A methionine, set in a loop just ahead of two closely spaced cysteines, was the most distinctive residue of this site. The target was a thioredoxin-like fold domain-containing protein from Candidatus Woesearchaeota, and the binder was a nanobody. All structures and binding outcomes here were computed by a structure prediction model, and none was measured experimentally.

Target sequence: MIKSYKLFFTPMCPNCPSVKEFMKTQGMEGKEIDATSDEGIEEARKYEVMSVPTVLFFDEKGELIGRANNIEEVKRLIENKSLADVGKA

Starting nanobody: QVQLQESGGGLVQPGGSLRLSCAASGFIFSNDYMSWVRQAPGEGREWVSTINGDGDKTYYADSVKGRFTIARDNVKNTLYLLMDSLKSDDTAVYYCARVGPKTFLIDYWGQGTQVTVSS

The predicted pose of the binder on its target:
């Protein structure tokens, strides 16, 4: 079950605004992380974020349970959150 | 081999102006977004401005909006930052940076040029 998210972006990223807007409509607790800042670069390294946009999804235990790199993948992950995901740790 | 060489920094009084230049080589300059990033003494790097390949889309940090202008000359392979109404808070090393073409993350920057705004 998705509890929270981290959205990695940069100000110049053309596909990032649509993902930001969509995540704001989901009523999900989360953070937007600017990968041009030193803190954002370090966080991106920690989770091996290699491009933006990237959305990471976490469960209530804080475990990473999903990763999406575009709006379609984000929508599929959120739609599937009501279904058991085989292979989910 | 990507090379970015900044110039045009110096000492300027508050309220003054400077124009920074960045000579680029080793890649097709006109295909890439280019950025300016600065680092003040004792601080982390702060993104300043970005311009797209054609030069028709520009982006600015709130701290410089209305005072700084980013531009490019794709014939001379040169990126510019025109800085007006300079404040002491603008004192920093200014880096020219390339945005990765598929990642939209910064993937190269130069050696930097020092800008000092002395009161």
């Amino acid at each position: 079950m998705i509890k929270s998210y981290k959205l990695f972006f940069t100000p110049m990223c053309p596909n990032c605004p649509s993902v930001k807007e969509f995540m704001k409509t989901q009523g999900m607790e989360g953070k937007e992380i600017d990968a041009t800042s030193d803190e954002g670069i370090e966080e991106a390294r920690k989770y091996e974020v290699m491009s933006v946009p990237t959305v990471l999804f976490f469960d209530e235990k804080g475990e990473l349970i999903g990763r999406a790199n575009n709006i379609e993948e984000v929508k599929r992950l959120i739609e599937n959150k009501s279904l058991a995901d085989v292979g989910k740790a | 081999q990507v090379q970015l060489q900044e110039s045009g920094g110096g000492l300027v009084q508050p309220g003054g102006s400077l124009r920074l230049s960045c000579a680029a080589s080793g890649f097709i300059f006109s295909n890439d977004y280019m950025s300016w990033v600065r680092q003040a003494p004792g601080e982390g790097r702060e993104w300043v401005s970005t311009i797209n390949g054609d030069g028709d889309k520009t982006y600015y940090a709130d701290s410089v909006k209305g005072r700084f202008t980013i531009a490019r000359d794709n014939v001379k392979n040169t990126l510019y930052l025109l800085m007006d109404s300079l404040k002491s808070d603008d004192t920093a090393v200014y880096y020219c940076a390339r945005v990765g073409p598929k990642t939209f993350l910064i993937d190269y920057w130069g050696q930097g040029t020092q800008v000092t705004v002395s009161s």

Residues are numbered sequentially along each chain, not by an antibody scheme. In the starting model, target Met12 lay among binder Tyr33, Trp47, Thr50 and Val99. Binder CDR3 residues Thr103 to Ile106 reached across the target loops bearing Cys13, Thr36 and Met50 to Val52, while framework Arg45 made a backbone hydrogen bond to Asp38 in a target helix. Each design was made from and compared with the current lead, initially this nanobody.

## Design 1: p.Thr103Trp and p.Leu105Asn

Together, p.Thr103Trp and p.Leu105Asn were predicted to destabilize the complex severely. Binder Thr103 had rested against target Ser51 and shared a main-chain hydrogen bond with Val52, while binder Leu105 lay along target Met50, Ser51 and Val52. The variant could not be placed reliably, and either the added bulk or the lost hydrophobic surface could have been responsible.

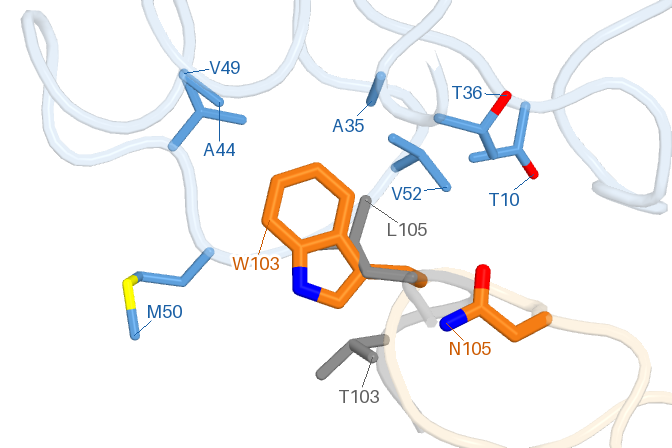
Binder p.Thr103Trp and p.Leu105Asn near target Thr36, Met50 and Val52, with old side chains gray, new ones orange and target residues blue. Only one of the repeated predictions is pictured each time, with dashes for its possible hydrogen bonds; a bond that most other predictions lack is treated as absent in the text.

## Design 2: p.Thr103Arg

Predicted affinity fell sharply with p.Thr103Arg alone. No dependable binding mode replaced the threonine's contacts with target Ser51 and Val52. Short, beta-branched threonine suits an extended backbone, so a long, charged arginine may have supported the main-chain pairing less well.

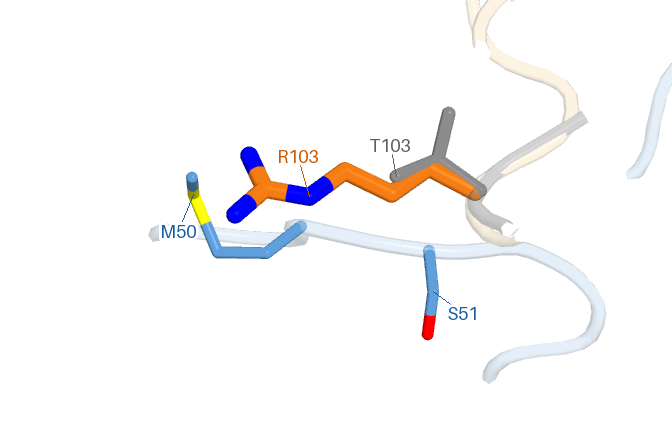
Binder p.Thr103Arg beside target Met50 and Ser51.

## Design 3: p.Leu105Gly and p.Ile106Gly

The calculation strongly disfavored p.Leu105Gly with p.Ile106Gly. These CDR3 side chains had covered target Met50 to Val52 and Thr36, respectively, and without them the nanobody's position was uncertain. Adjacent glycines probably both removed nonpolar packing and loosened the loop.

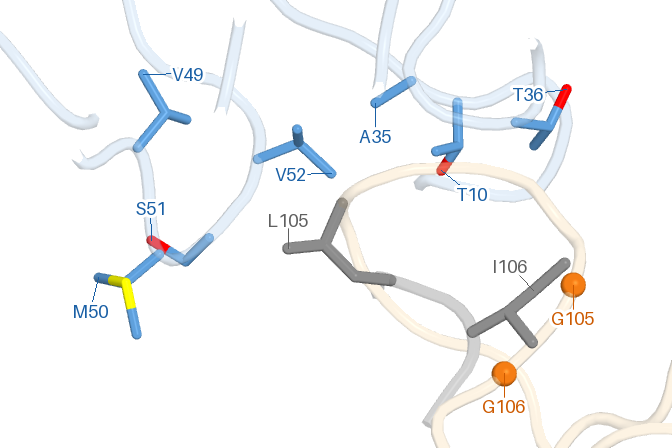
Binder p.Leu105Gly and p.Ile106Gly laid onto the earlier pose, near target Thr36, Met50 and Val52.

## Design 4: p.Ser35Trp

In CDR1, p.Ser35Trp was predicted to be highly damaging. Binder Ser35 had only grazed target Met12, yet the tryptophan variant gave no credible complex. A marginal contact need not mean spare room, and the indole may have crowded the methionine or the binder residues around it.

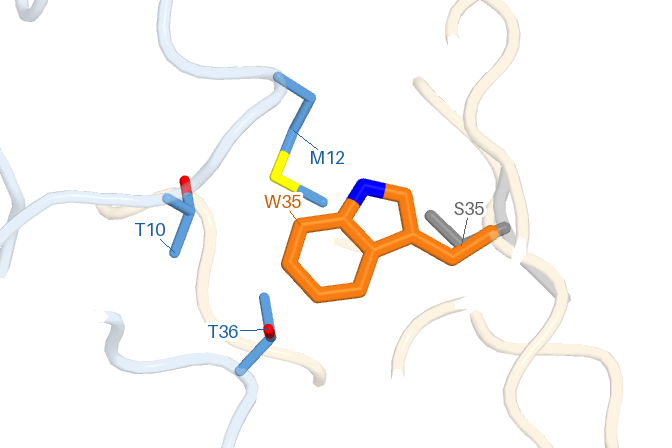
Binder p.Ser35Trp superimposed on the earlier pose, with target Thr10, Met12 and Thr36.

## Design 5: p.Tyr33Arg and p.Ser35Gly

Combining p.Tyr33Arg and p.Ser35Gly in CDR1 lowered predicted affinity greatly. Binder Tyr33 had leaned on target Met12, with binder Ser35 at the fringe of that contact, and the new arrangement was unresolved. Arginine was plausibly a poorer neighbor for methionine than an aromatic ring, although the glycine may also have contributed.

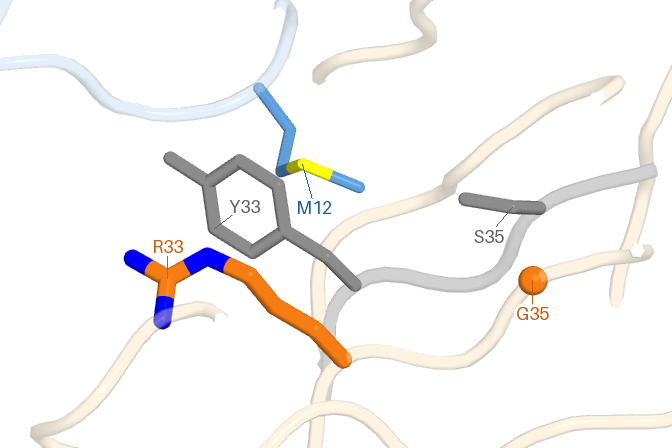
Binder p.Tyr33Arg and p.Ser35Gly around target Met12.

## Design 6: p.Leu105Tyr

The mutation p.Leu105Tyr was predicted to be strongly deleterious. Leucine had fitted against target Met50, Ser51 and Val52, whereas tyrosine left the model without a trustworthy orientation. A longer, rigid side chain ending in a hydroxyl may have matched this largely nonpolar patch poorly.

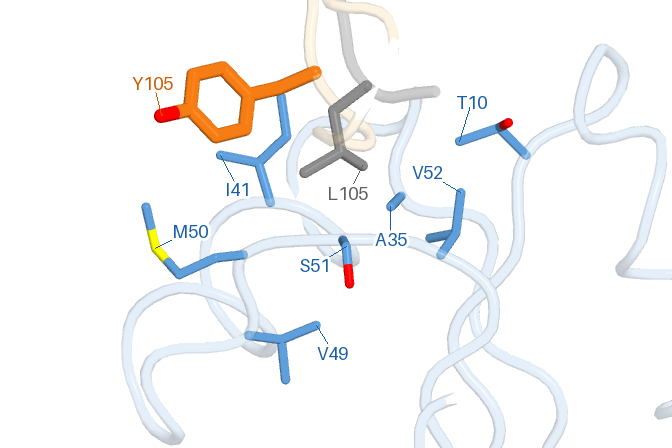
Binder p.Leu105Tyr among target Ala35, Ile41, Val49 and Val52.

## Design 7: p.Leu105Trp

A steep drop in predicted affinity followed p.Leu105Trp. The leucine's fit along target Met50 to Val52 gave way to an ill-defined complex. Since tryptophan offers ample nonpolar surface, size or shape seemed a likelier problem than a lack of hydrophobicity.

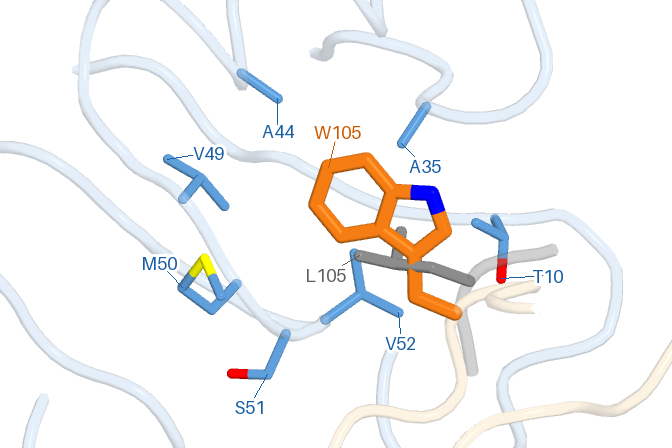
Binder p.Leu105Trp near target Ala35, Ala44, Val49 and Val52.

## Design 8: p.Tyr33Glu and p.Phe104Asp

The pair p.Tyr33Glu and p.Phe104Asp was heavily disfavored by the calculation. Binder Tyr33 had flanked target Met12, and binder Phe104 had covered target Cys13 and Pro14 while making a backbone hydrogen bond to Thr10. No reliable pose emerged. Burying carboxylates against these nonpolar residues would probably be costly, but the two effects were not separated.

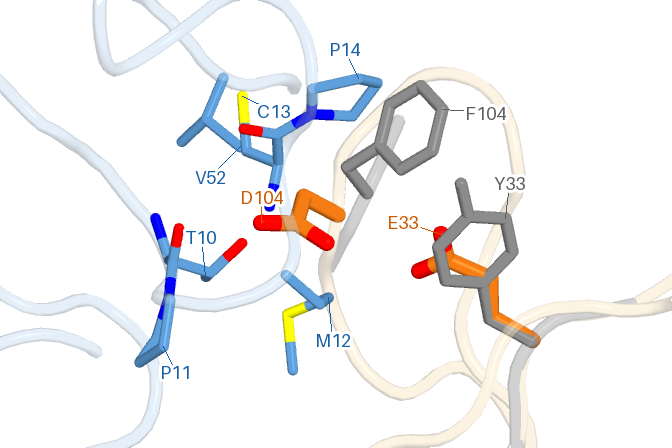
Binder p.Phe104Asp and p.Tyr33Glu laid onto the earlier pose, with target Thr10 to Pro14.

## Design 9: p.Leu105Ser

With p.Leu105Ser, the complex was predicted to be much less stable. The model could no longer settle on a placement for the binder. Serine was probably too short and polar to replace leucine against target Met50 to Val52, so shrinking this side chain offered no remedy either.

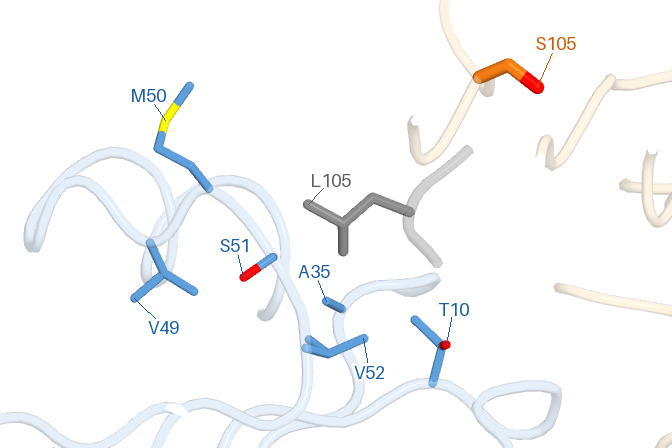
Binder p.Leu105Ser overlaid on the earlier pose, beside target Val49 to Val52.

## Design 10: p.Leu105Phe

Predicted affinity fell with p.Leu105Phe, though less steeply than with the preceding replacements at this position. Phenylalanine may have retained some of leucine's hydrocarbon character against target Met50 to Val52 while fitting less well. Its pose was too uncertain to confirm this, and the starting nanobody remained the current lead.

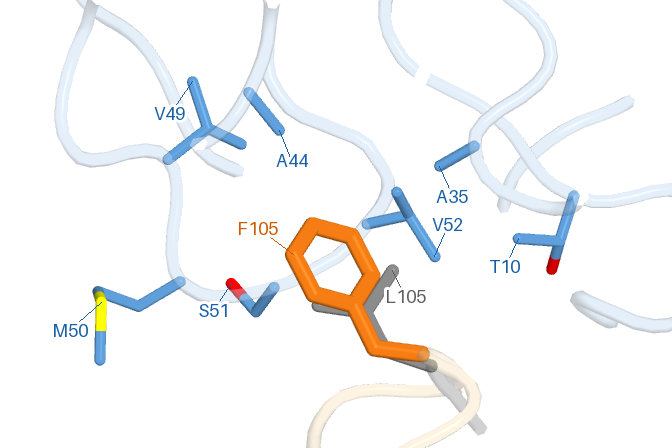
Binder p.Leu105Phe near target Ala35, Ala44, Met50 and Val52.

## Design 11: p.Thr103Met and p.Phe104Met

Introducing p.Thr103Met and p.Phe104Met was predicted to be very damaging. The original CDR3 pair had bridged target Ser51 and Val52 on one side and Thr10, Cys13 and Pro14 on the other. The variant had no convincing placement, perhaps because flexible methionines could not reproduce the shapes of a branched residue and a flat ring.

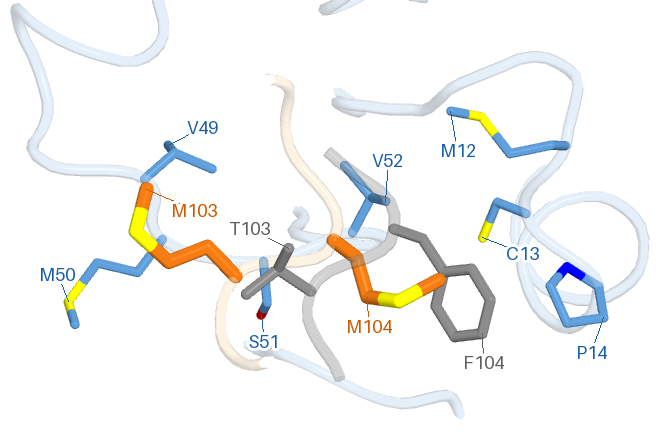
Binder p.Phe104Met and p.Thr103Met with target Cys13, Pro14, Ser51 and Val52.

## Design 12: p.Val99Tyr

At the start of CDR3, p.Val99Tyr was predicted to destabilize the complex greatly. Valine had provided a compact nonpolar surface for target Met12. Tyrosine may have intruded on the methionine's space, although its contacts could not be assigned with confidence.

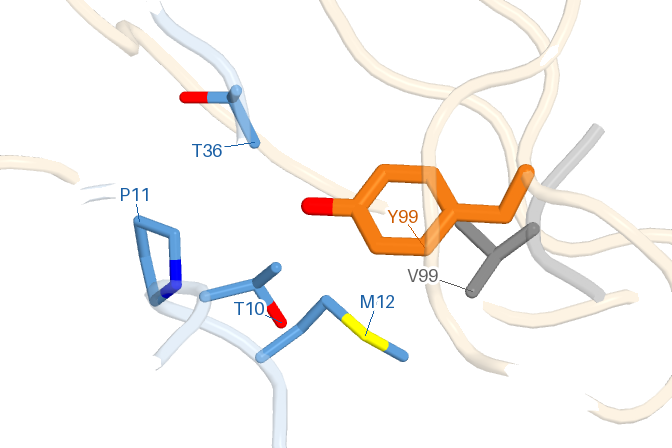
Binder p.Val99Tyr beside target Thr10, Pro11, Met12 and Thr36.

## Design 13: p.Lys57Thr and p.Tyr59Ser

In CDR2, p.Lys57Thr and p.Tyr59Ser were together predicted to be beneficial, and this design became the current lead. Binder position 57 had no persistent target contact before or after, and Ser59 gave up the tyrosine's faint touch on target Pro11. Elsewhere, binder Gln39 gained a hydrogen bond to target Asp38, possibly through a small shift in orientation. The local contacts did not explain the gain, and neither mutation could be credited alone.

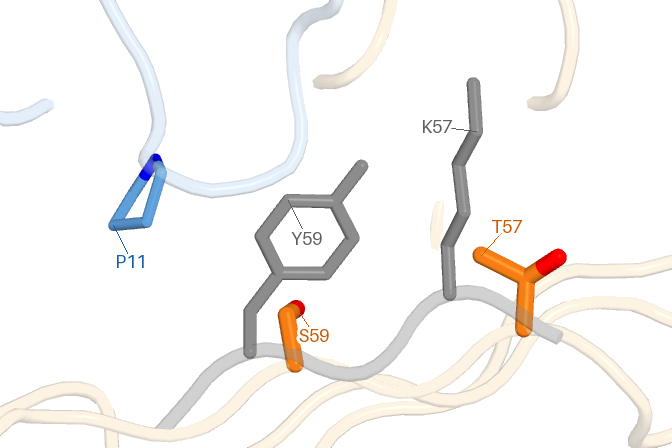
Binder p.Tyr59Ser and p.Lys57Thr with target Pro11.

## Design 14: p.Leu105Trp

Repeated on the new lead, p.Leu105Trp was again strongly disfavored by the calculation. Leucine had still lain against target Met50 to Val52, and tryptophan again left the binding mode undefined. The CDR2 mutations had apparently done nothing to relax the preference here.

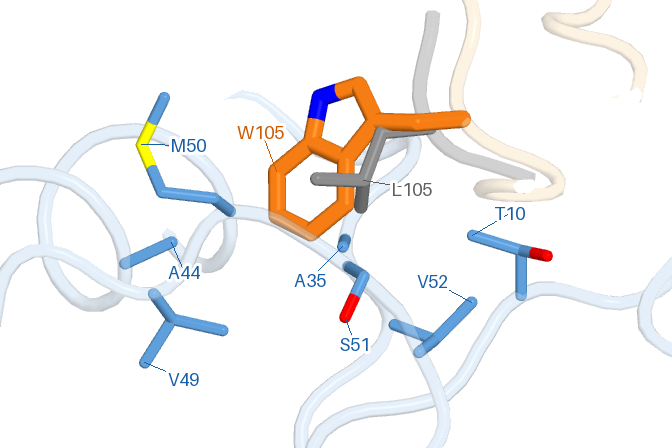
Binder p.Leu105Trp among target Ala44, Val49, Met50 and Val52.

## Design 15: p.Ser59Ile

Predicted affinity rose with p.Ser59Ile, which joined Thr57 in the current lead. Serine had made no lasting target contact, whereas isoleucine reached target Met12 and probably extended the nonpolar enclosure around it. The hydrogen bond between binder Gln39 and target Asp38 disappeared, suggesting that it was dispensable in this design.

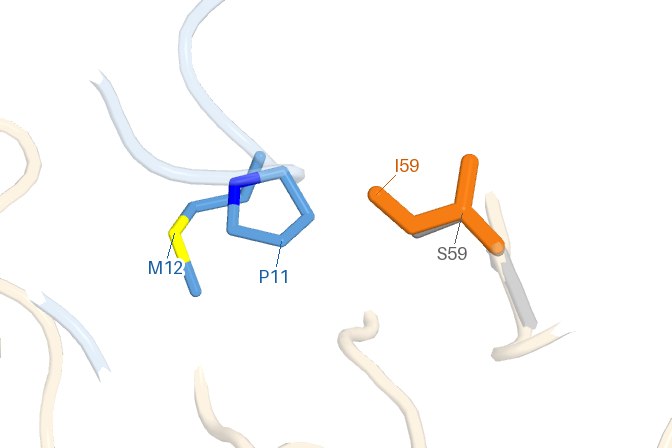
Binder p.Ser59Ile beside target Pro11 and Met12.

## Design 16: p.Asp32Tyr

The CDR1 mutation p.Asp32Tyr was predicted to be advantageous and was carried forward with Thr57 and Ile59. Neither aspartate nor tyrosine engaged the target consistently, so direct contacts offered no explanation. An effect on loop conformation or overall charge was possible but unproven.

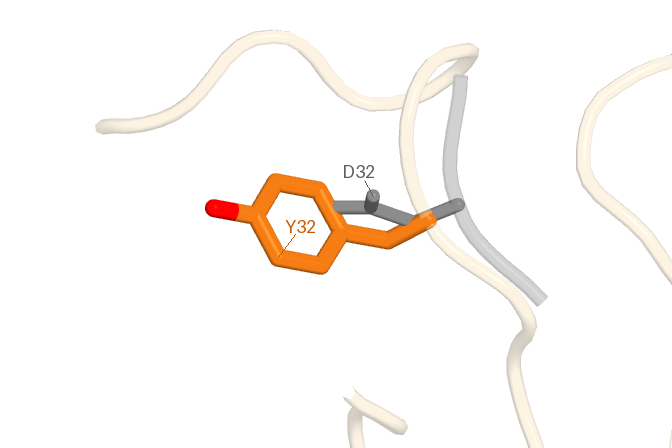
Binder p.Asp32Tyr, with no target residue close enough to be drawn.

## Design 17: p.Ile106Asn

Against this lead, p.Ile106Asn was predicted to be severely deleterious. Isoleucine had sat against target Thr36, but asparagine only skimmed Thr36 and Met12. Because the two side chains are broadly similar in size, the loss pointed to a need for branched, nonpolar surface at this CDR3 position.

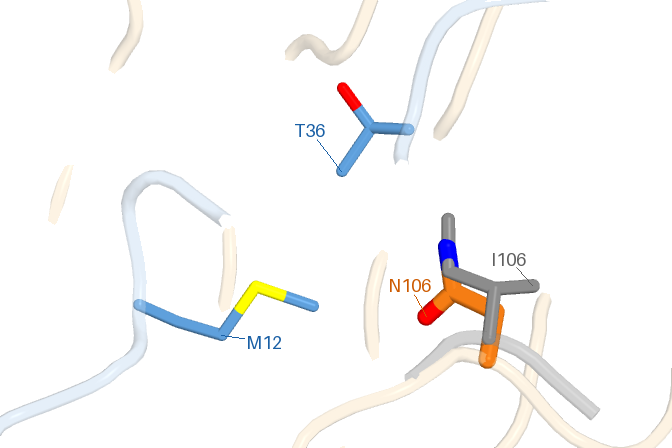
Binder p.Ile106Asn with target Met12 and Thr36.

## Design 18: p.Thr50Met and p.Thr103Tyr

Pairing p.Thr50Met with p.Thr103Tyr cut predicted affinity substantially. Binder Thr50 in CDR2 had adjoined target Met12, and binder Thr103 had met target Ser51 and the Val52 backbone. The model found no secure arrangement for the variant. Either larger side chain could have crowded its part of the interface.

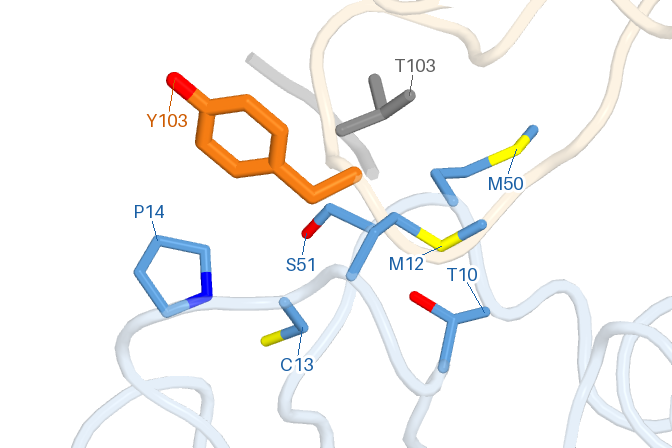
Binder p.Thr103Tyr laid onto the earlier pose, near target Cys13, Pro14, Met50 and Ser51.

## Design 19: p.Thr103Phe

On its own, p.Thr103Phe was predicted to destabilize the complex markedly, leaving the current lead unchanged. The threonine's contacts with target Ser51 and Val52 had no well-defined counterpart in the variant. With both charged arginine and nonpolar phenylalanine disfavored singly, the likely cause was excess bulk or the loss of threonine's branching or hydroxyl.

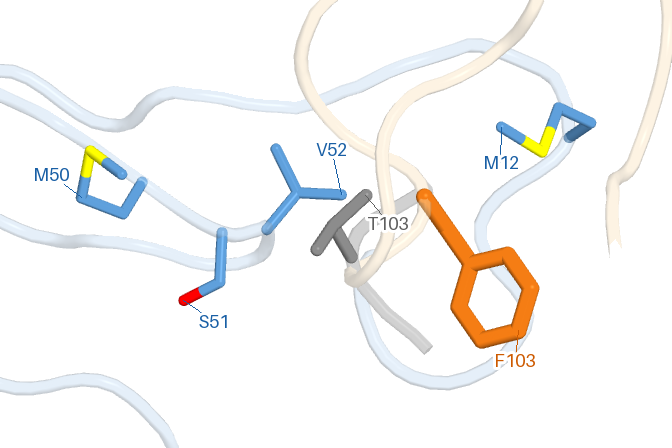
Binder p.Thr103Phe near target Met12, Met50, Ser51 and Val52.

## The resulting nanobody

Design 16 was the best overall, and the calculation favored it over the start by a wide margin. It differed from the start by p.Asp32Tyr, p.Lys57Thr and p.Tyr59Ile, and its interface was predicted with confidence.

Final sequence: QVQLQESGGGLVQPGGSLRLSCAASGFIFSNYYMSWVRQAPGEGREWVSTINGDGDTTIYADSVKGRFTIARDNVKNTLYLLMDSLKSDDTAVYYCARVGPKTFLIDYWGQGTQVTVSS

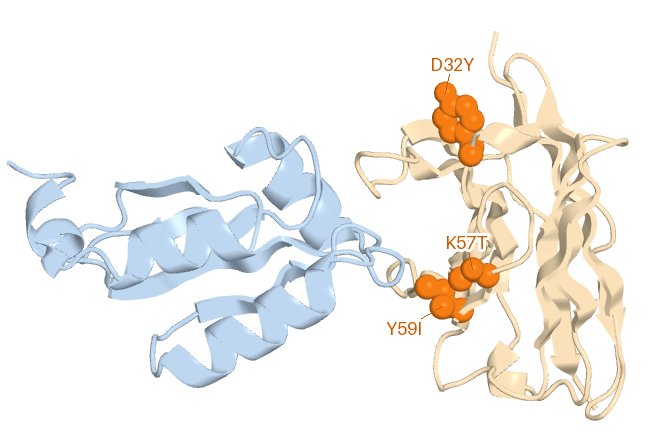
The whole final complex, with the target pale blue, the binder pale orange and side chains that differ from the start as orange spheres.

In this model, target Met12 was surrounded by binder Thr50, Ile59, Val99 and Phe104, and binder Tyr33 was no longer among its main partners. Binder Trp47 lay against target Pro11 and Thr36, and binder Arg45 formed a salt bridge with target Asp38. Neither of those framework positions was varied. CDR3 retained its original contacts.

## What the predictions favored

The predictions favored keeping binder residues 103 to 106 intact. Position 103 suited a small threonine beside target Ser51, with its backbone paired to Val52. Position 104 held an aromatic ring over target Cys13 and Pro14, though it was only changed alongside other mutations. Position 105 called for leucine against target Met50 to Val52, in preference to aromatic, small or polar residues, and position 106 for nonpolar isoleucine against target Thr36.

Around target Met12, the calculation preferred compact, uncharged binder side chains: serine over tryptophan at 35, valine over tyrosine at 99, and isoleucine over serine at 59. Binder Tyr32 was favored without a clear structural reason, while the evidence for Tyr33, Thr50 and Thr57 came only from paired mutations. The changes to avoid, on these predictions, were large rings at binder positions 35 and 99, added bulk at 103 or 105, new charges facing the target's methionine loop, and glycine or polar residues in place of the binder's Leu105 and Ile106.